Client: The target is threonylcarbamoyl-AMP synthase from a Gammaproteobacteria bacterium: MDRLKEALSELKLGGVIAFPSEGVWGLGCDPNNESAVTKLLRLKQRPMDKGLILVGGTIRHMEPYIEVERYKAKLLTKWPGPHTWVVPTFSTPKWITGRNSSVAVRVSSHPVISLLCGKFGGAIVSSSANLQGETPAKSRKEVEEIFEGIKVVEGKLGILQGPTPIQEIETNNWIRKPSVL

The starting antibody Fv is: VH: QVQLVESGGGVVRPGRSLRLSCAASGFTFRYKIMNWVRQAPGKGLEWVAYIGYGGSKKYYRDSVKGRFTISRDDSKNTLYLQMNSLRTEDTAVYYCARKNLIYDGGPVYGYAMDVWGLGTTVTVSS VL: DIVMTQSPLSLSVTPGEPASISCRSSQSLLDPGGYAYLDWYLQKPGHSPQLLIYLDSHRASGVPDRFSGSGSGTEYTLKISRVEAEDVGVYYCMQMLNDTITFGQGTKLEIK

The two are predicted to dock like this:
């Protein structure tokens, strides 16, 4: 619990944290704080134009970013669960969407993510814990060695072998297909 | 003590090969980005090559692409530069440098080449 | 590649006087948060380069506060408020915005 309290404080102060997700370790920050998102992108050496994922613990966490009621029935065919929807948006900051007119969003059933987002009171940014183009971290030790001094939420990875599948909500086109266990 | 020590330099004729090594100590080498930077006699610094952790991400200056190969052996804490088809223009002191996250606990942090080796001299002449 | 141009290439300074070194890039070095991916390095005679300034204006550990960096976009300046004998050497700006790294030509600082 001490690590969770430290991570929540870091999020609220505009810092970057690391947390376990469905298949890899992720970096997270407050999506409404441009400075925090820029810190995350610098840590990853990632260009802003590629866009970022928002993860939440409940569908209400997505209300500031997408028209939840418009897509709700379809969103809930996969959520809560290890599935990322790409959804058109007019209310997501450009530092999250990058060059896109849509946002990648996930309501996770992972217990650490659900607890973290619930206590934070909203969605958080989620990006794999690695420098751009490198392999994502698969353990807390790897995260701490790559990102020395980062605040870490303790927990275990879920059962996926890699990041979640990504699907466009309006076309059903796969950007990233489900992997085989 | 954090330290980088280059070796493997020498005098060779054009068209020949050399392999440079950079031995690292005093830090966790495995997860650091590593670079080679060279300096021709009486000239400025010139970046040569970059390798990410795990060895999967490599970048080269255009003039050495296809001739030089950067690599690393994390079990030996050693960075390498294989230099093939050497030219007189490759004559330089070669430095290895660690690109590291600089974080002071405050609101700003970034990456920089914070530790440099002493250099090893490569002379390519006929 | 991003071209880095320094001026002057040589500078002779009386001890205790200020010095100023300019660096111009062929394109903006800013990220969307307004941070410039511009470093300054010093190579003292007979030594390896050492980091002075990262992200344009942040001094590396142990660097005296008489060194300061400033700039934005494509124009950057390193200032030394009072030059000391130990400041002799060659100063390089360097960009790390993209996958490739480029240095300026260097500015040799000497004591009059």

Consultant: All the structures and binding outcomes here are computed predictions, not measurements.

Client: Numbering each chain sequentially, what's the effect of heavy Y to D at position 50 with light G to Y at position 33?

Consultant: Strongly negative, as predicted. Heavy Y50 only grazes target Q45, and light G33 target T38. The candidate cannot be placed reliably on the target, so the cause is unclear, though tyrosine may be too bulky to replace glycine.

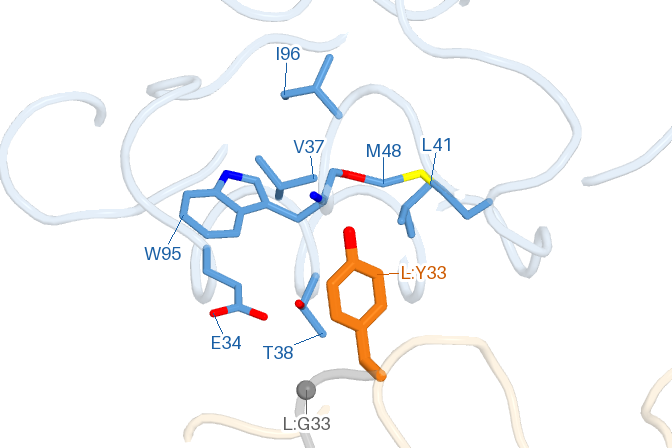
Light G to Y at position 33 near target T38 and M48, with the old side chain gray, the new orange and the target blue. Dashes in these pictures mark polar contacts in a single prediction; only those that persist from model to model count as bonds in the text.

Client: Does heavy G to R at position 52, with heavy I to L at position 102, improve complementarity?

Consultant: No, predicted binding worsens. Where glycine brushes target E134, arginine forms a salt bridge, also meeting target L131 and the Q132 backbone. Heavy position 102 makes no lasting contact either way. The added contacts don't explain the decline.

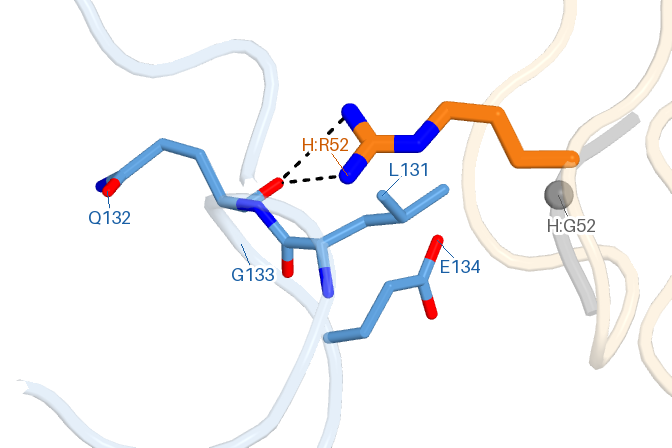
Heavy G to R at position 52, with target L131, Q132 and E134.

Client: Is a candidate with heavy Y to F at position 31, heavy Y to K at position 53 and light L to Q at position 55 worth pursuing?

Consultant: No, it is predicted to bind far worse, with no dependable pose. In the template, heavy Y31 hydrogen-bonds to target E142, heavy Y53 to the target L131 backbone, and both rest against target I146. Those contacts plausibly matter more than light L55 skimming target R42.

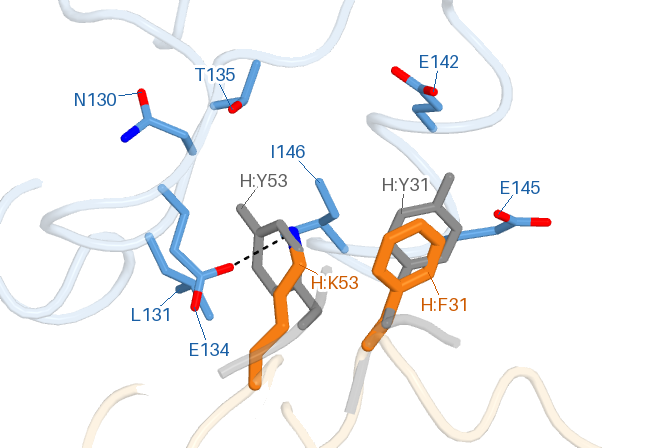
Heavy Y to K at position 53 and Y to F at position 31, with target L131, E142 and I146.

Client: Rate heavy Y to Q at position 53 plus light Y to L at position 35.

Consultant: Very harmful, by prediction. This removes the heavy Y53 ring from target L131, E134 and I146, and the light Y35 ring from target R42. The replacements may cover these surfaces poorly, but their placement is uncertain.

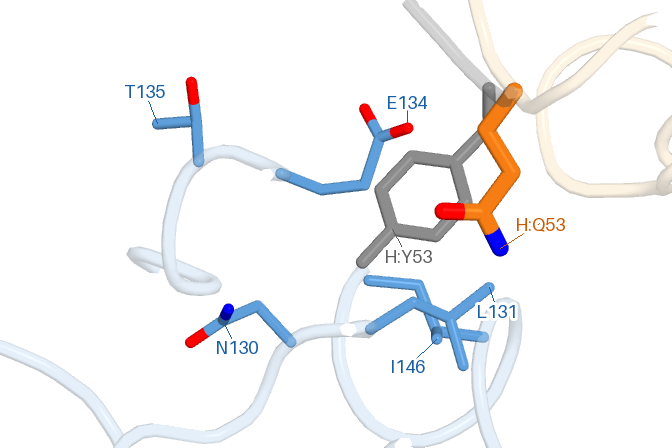
Heavy Y to Q at position 53, with target L131, E134 and I146.

Client: Suppose we introduce heavy S to R at position 56, heavy G to K at position 106 and light G to A at position 33. What happens?

Consultant: Predicted binding improves, and this becomes the template. Heavy position 56 trades a hydrogen bond to target E134 for one to T135, while heavy position 106 still lacks a stable contact. Light A33 settles against target T38, which glycine hardly reaches. The methyl group may fill a gap, but no mutation is isolated.

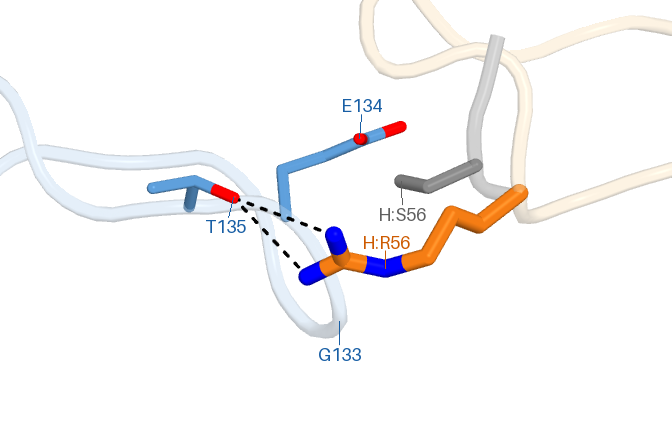
Heavy S to R at position 56, with target E134 and T135.

Client: What's the effect of heavy Y to L at position 103 with light D to S at position 31?

Consultant: Strongly negative in the prediction, with no trustworthy pose. In the template, heavy Y103 lies against target G149, and light D31 sits loosely by target T38 and R42. Losing either the ring or a negative charge near arginine could be responsible.

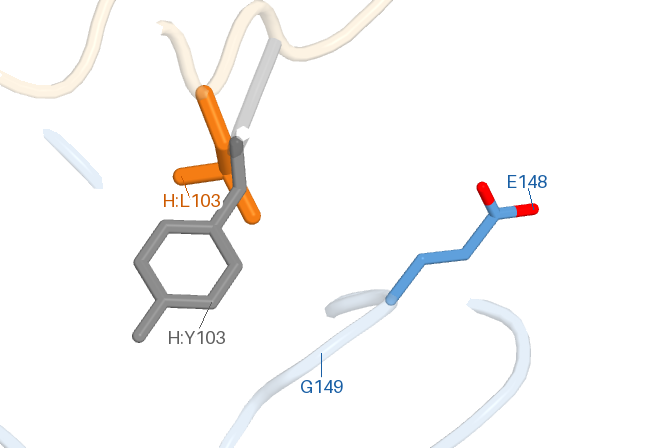
Heavy Y to L at position 103, with target E148 and G149.

Client: Do heavy L to R at position 101, light Y to L at position 35 and light Y to W at position 37 improve the fit?

Consultant: No, modelled binding worsens greatly, and the new contacts are unresolved. Heavy L101 nestles against target L43 and F147, a hydrophobic patch probably unsuited to a charge. Both light tyrosines touch target R42, so their replacement may also hurt.

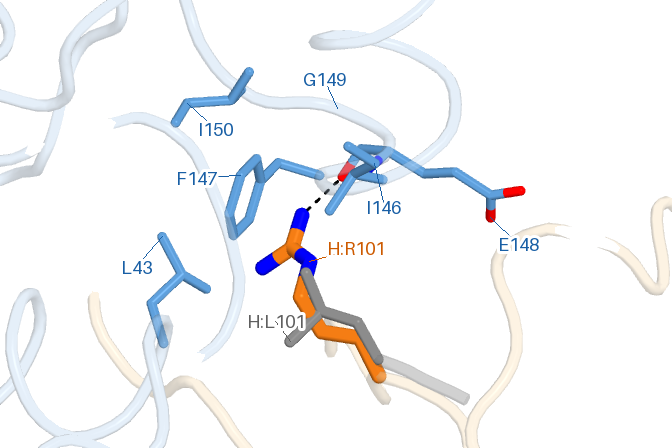
Heavy L to R at position 101, with target L43 and F147.

Client: Is heavy Y to S at position 53 with light Y to Q at position 35 worth pursuing?

Consultant: No, expected binding is far worse, with no reliable placement. Serine is probably too small to span target L131, E134 and I146 as heavy Y53 does, and target R42 again loses a neighbouring ring.

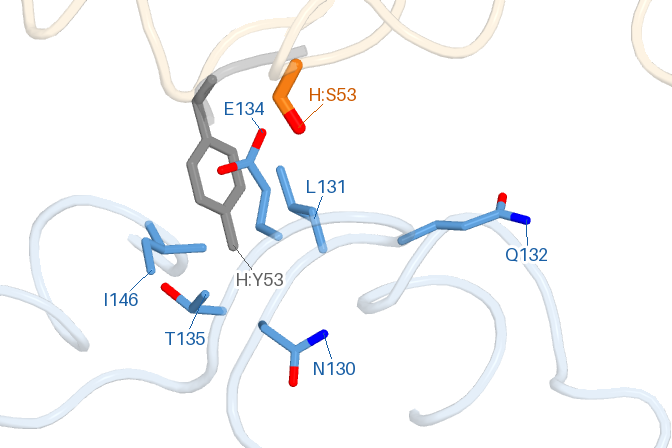
Heavy Y to S at position 53, with target L131, E134 and I146.

Client: Rate these heavy mutations together: T to V at position 28, Y to F at position 53 and Y to A at position 103.

Consultant: Very harmful, the prediction suggests. Heavy T28 only grazes target E145, but phenylalanine lacks the hydroxyl to bond with the target L131 backbone, and alanine removes the ring over target G149. Without a credible pose, the cause stays open.

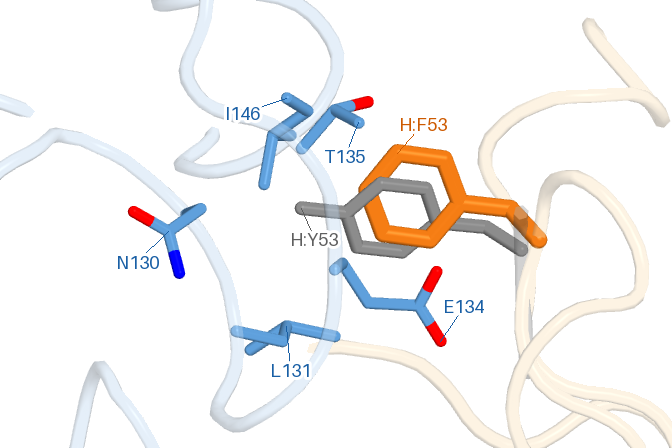
Heavy Y to F at position 53, with target L131, E134 and I146.

Client: Suppose the light chain takes P to R at position 32 and Y to D at position 35?

Consultant: Binding is predicted to improve, making this the template. Light R32 keeps proline's contact with target M48, adds T38 and forms a salt bridge with E34. Light D35 stays against target R42 and now pairs with its charge. Charge matching probably helps, alongside new heavy-chain hydrogen bonds to target E10, E145 and E148, although a few other contacts lapse.

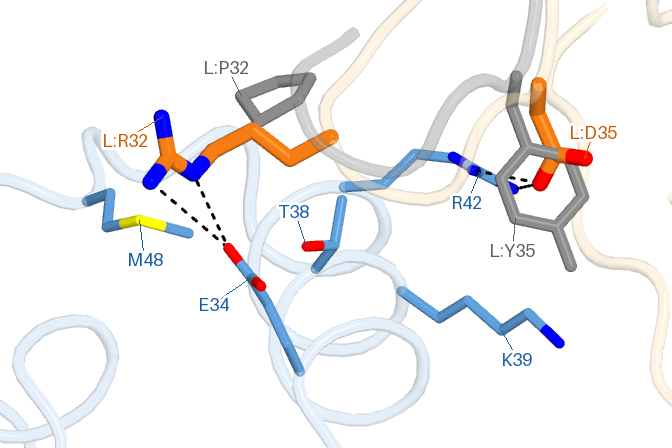
Light P to R at position 32 and Y to D at position 35, with target E34, R42 and M48, the old binder overlaid on the new pose.

Client: What's the effect of light A to G at position 33 with light D to Y at position 35?

Consultant: Negative, as modelled. Glycine exchanges alanine's packing against target S35 and T38 for a backbone hydrogen bond to T38. Tyrosine touches target K39 and R42 but forfeits the salt bridge. At least one of the replaced residues appears useful.

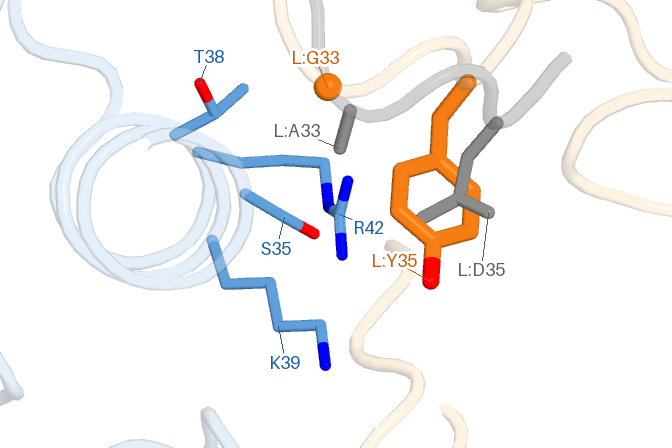
Light D to Y at position 35 and A to G at position 33, with target S35, T38, K39 and R42.

Client: Does heavy Y to D at position 50, with heavy P to A at position 107, improve complementarity?

Consultant: No, predicted binding is about unchanged, so the template stays. Heavy D50 loses the hydrogen bond to target Q45. Heavy A107 gives up packing against target E10 and G15 but keeps its backbone bond to K39. This tolerance casts suspicion on light Y33 in the first candidate, although the templates differ.

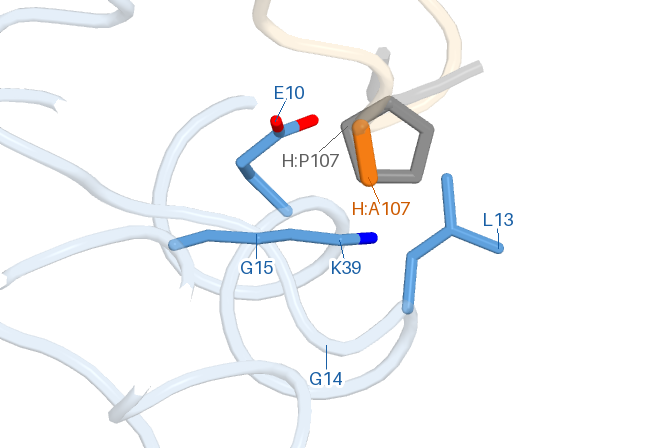
Heavy P to A at position 107, with target E10, L13, G15 and K39.

Client: Is heavy I to N at position 33 with heavy V to S at position 108 worth pursuing?

Consultant: Yes, it is predicted to bind better and becomes the template. Heavy I33 leans on target L131, whereas asparagine just brushes it and Q45. Heavy S108 skims target R42, where valine has no lasting contact. Such faint contacts explain little. The benefit may be indirect, since heavy R56 gains a backbone hydrogen bond to target E134.

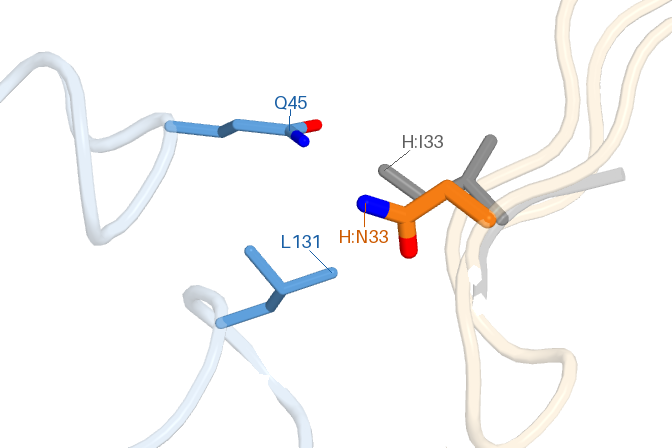
Heavy I to N at position 33, with target Q45 and L131.

Client: Rate heavy G to E at position 55 plus light L to I at position 55.

Consultant: Very harmful to predicted binding. Before and after, the heavy position only grazes target E134, and the light position target R42. Heavy R56 loses its backbone bond to target E134, so repulsion between glutamates or lost loop flexibility may be involved.

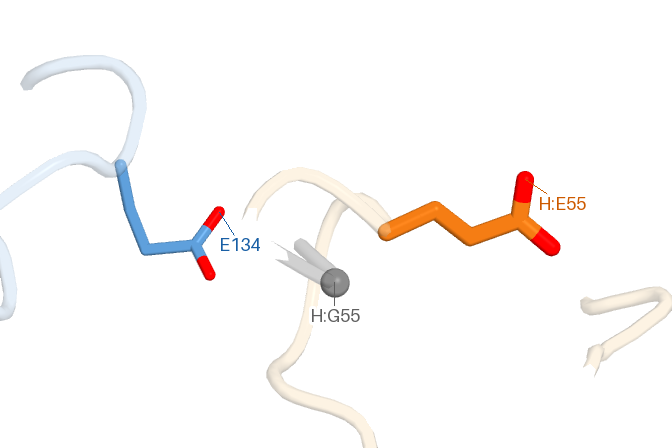
Heavy G to E at position 55, with target E134.

Client: Suppose the heavy chain takes G to T at position 52 and G to D at position 55?

Consultant: Binding is expected to weaken greatly. Threonine loses glycine's faint contact with target L131, and aspartate brushes target Q132 and G133 instead of E134. Despite new contacts elsewhere, heavy Y53 loses its bond to the target L131 backbone, suggesting these glycines help position the loop.

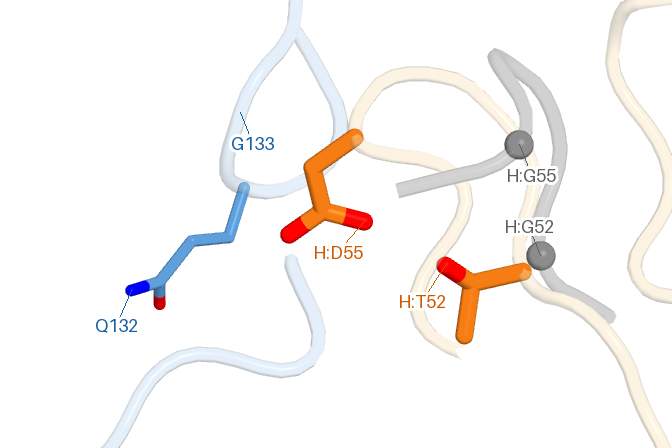
Heavy G to D at position 55 and G to T at position 52, with target Q132 and G133, the old binder overlaid on the new pose.

Client: What's the effect of heavy K to E at position 57 with light R to P at position 32?

Consultant: Negative, by prediction. Heavy K57 bonds to the target Q45 backbone and touches Q132, while glutamate meets only target G133. Light P32 retains target T38 but loses M48 and the E34 salt bridge. Either mutation could account for the decline.

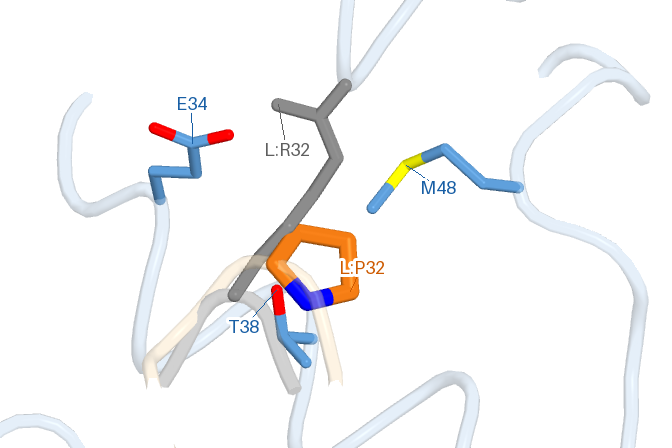
Light R to P at position 32, with target E34, T38 and M48.

Client: Which design is best overall?

Consultant: The template carrying heavy N33, R56, K106 and S108 with light R32, A33 and D35. It has a confidently modelled interface and is predicted to bind far better than the start: VH: QVQLVESGGGVVRPGRSLRLSCAASGFTFRYKNMNWVRQAPGKGLEWVAYIGYGGRKKYYRDSVKGRFTISRDDSKNTLYLQMNSLRTEDTAVYYCARKNLIYDGKPSYGYAMDVWGLGTTVTVSS VL: DIVMTQSPLSLSVTPGEPASISCRSSQSLLDRAGDAYLDWYLQKPGHSPQLLIYLDSHRASGVPDRFSGSGSGTEYTLKISRVEAEDVGVYYCMQMLNDTITFGQGTKLEIK

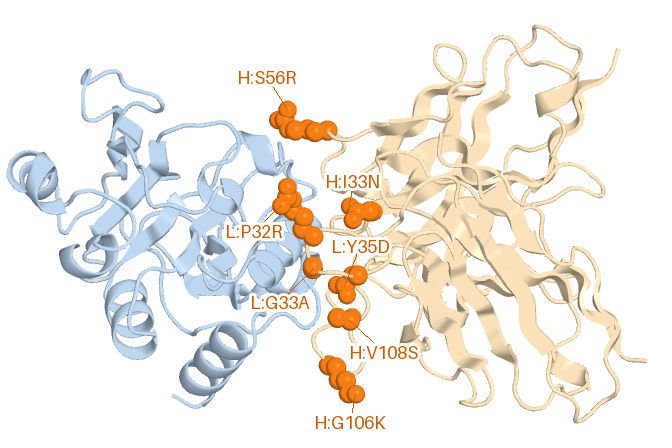
The whole final complex, with the target pale blue, the binder pale orange and side chains that differ from the start as orange spheres.

Client: What does this target want from a binder?

Consultant: The predictions favor matched charges: light D31 and D35 at target R42, light R32 at target E34, heavy R56 at target E134 and heavy K32 at target E148. They favor tyrosines that both pack and hydrogen-bond at heavy positions 31, 53, 109 and 111 and light position 37. Hydrophobic heavy L101 suits target L43 and F147, and small light A33 suits target T38.

They argue against replacing heavy Y53, G52 or G55, putting a charge at heavy position 101, or adding a bulky ring at light position 33. Because every candidate combines mutations, these single-position preferences remain inferences.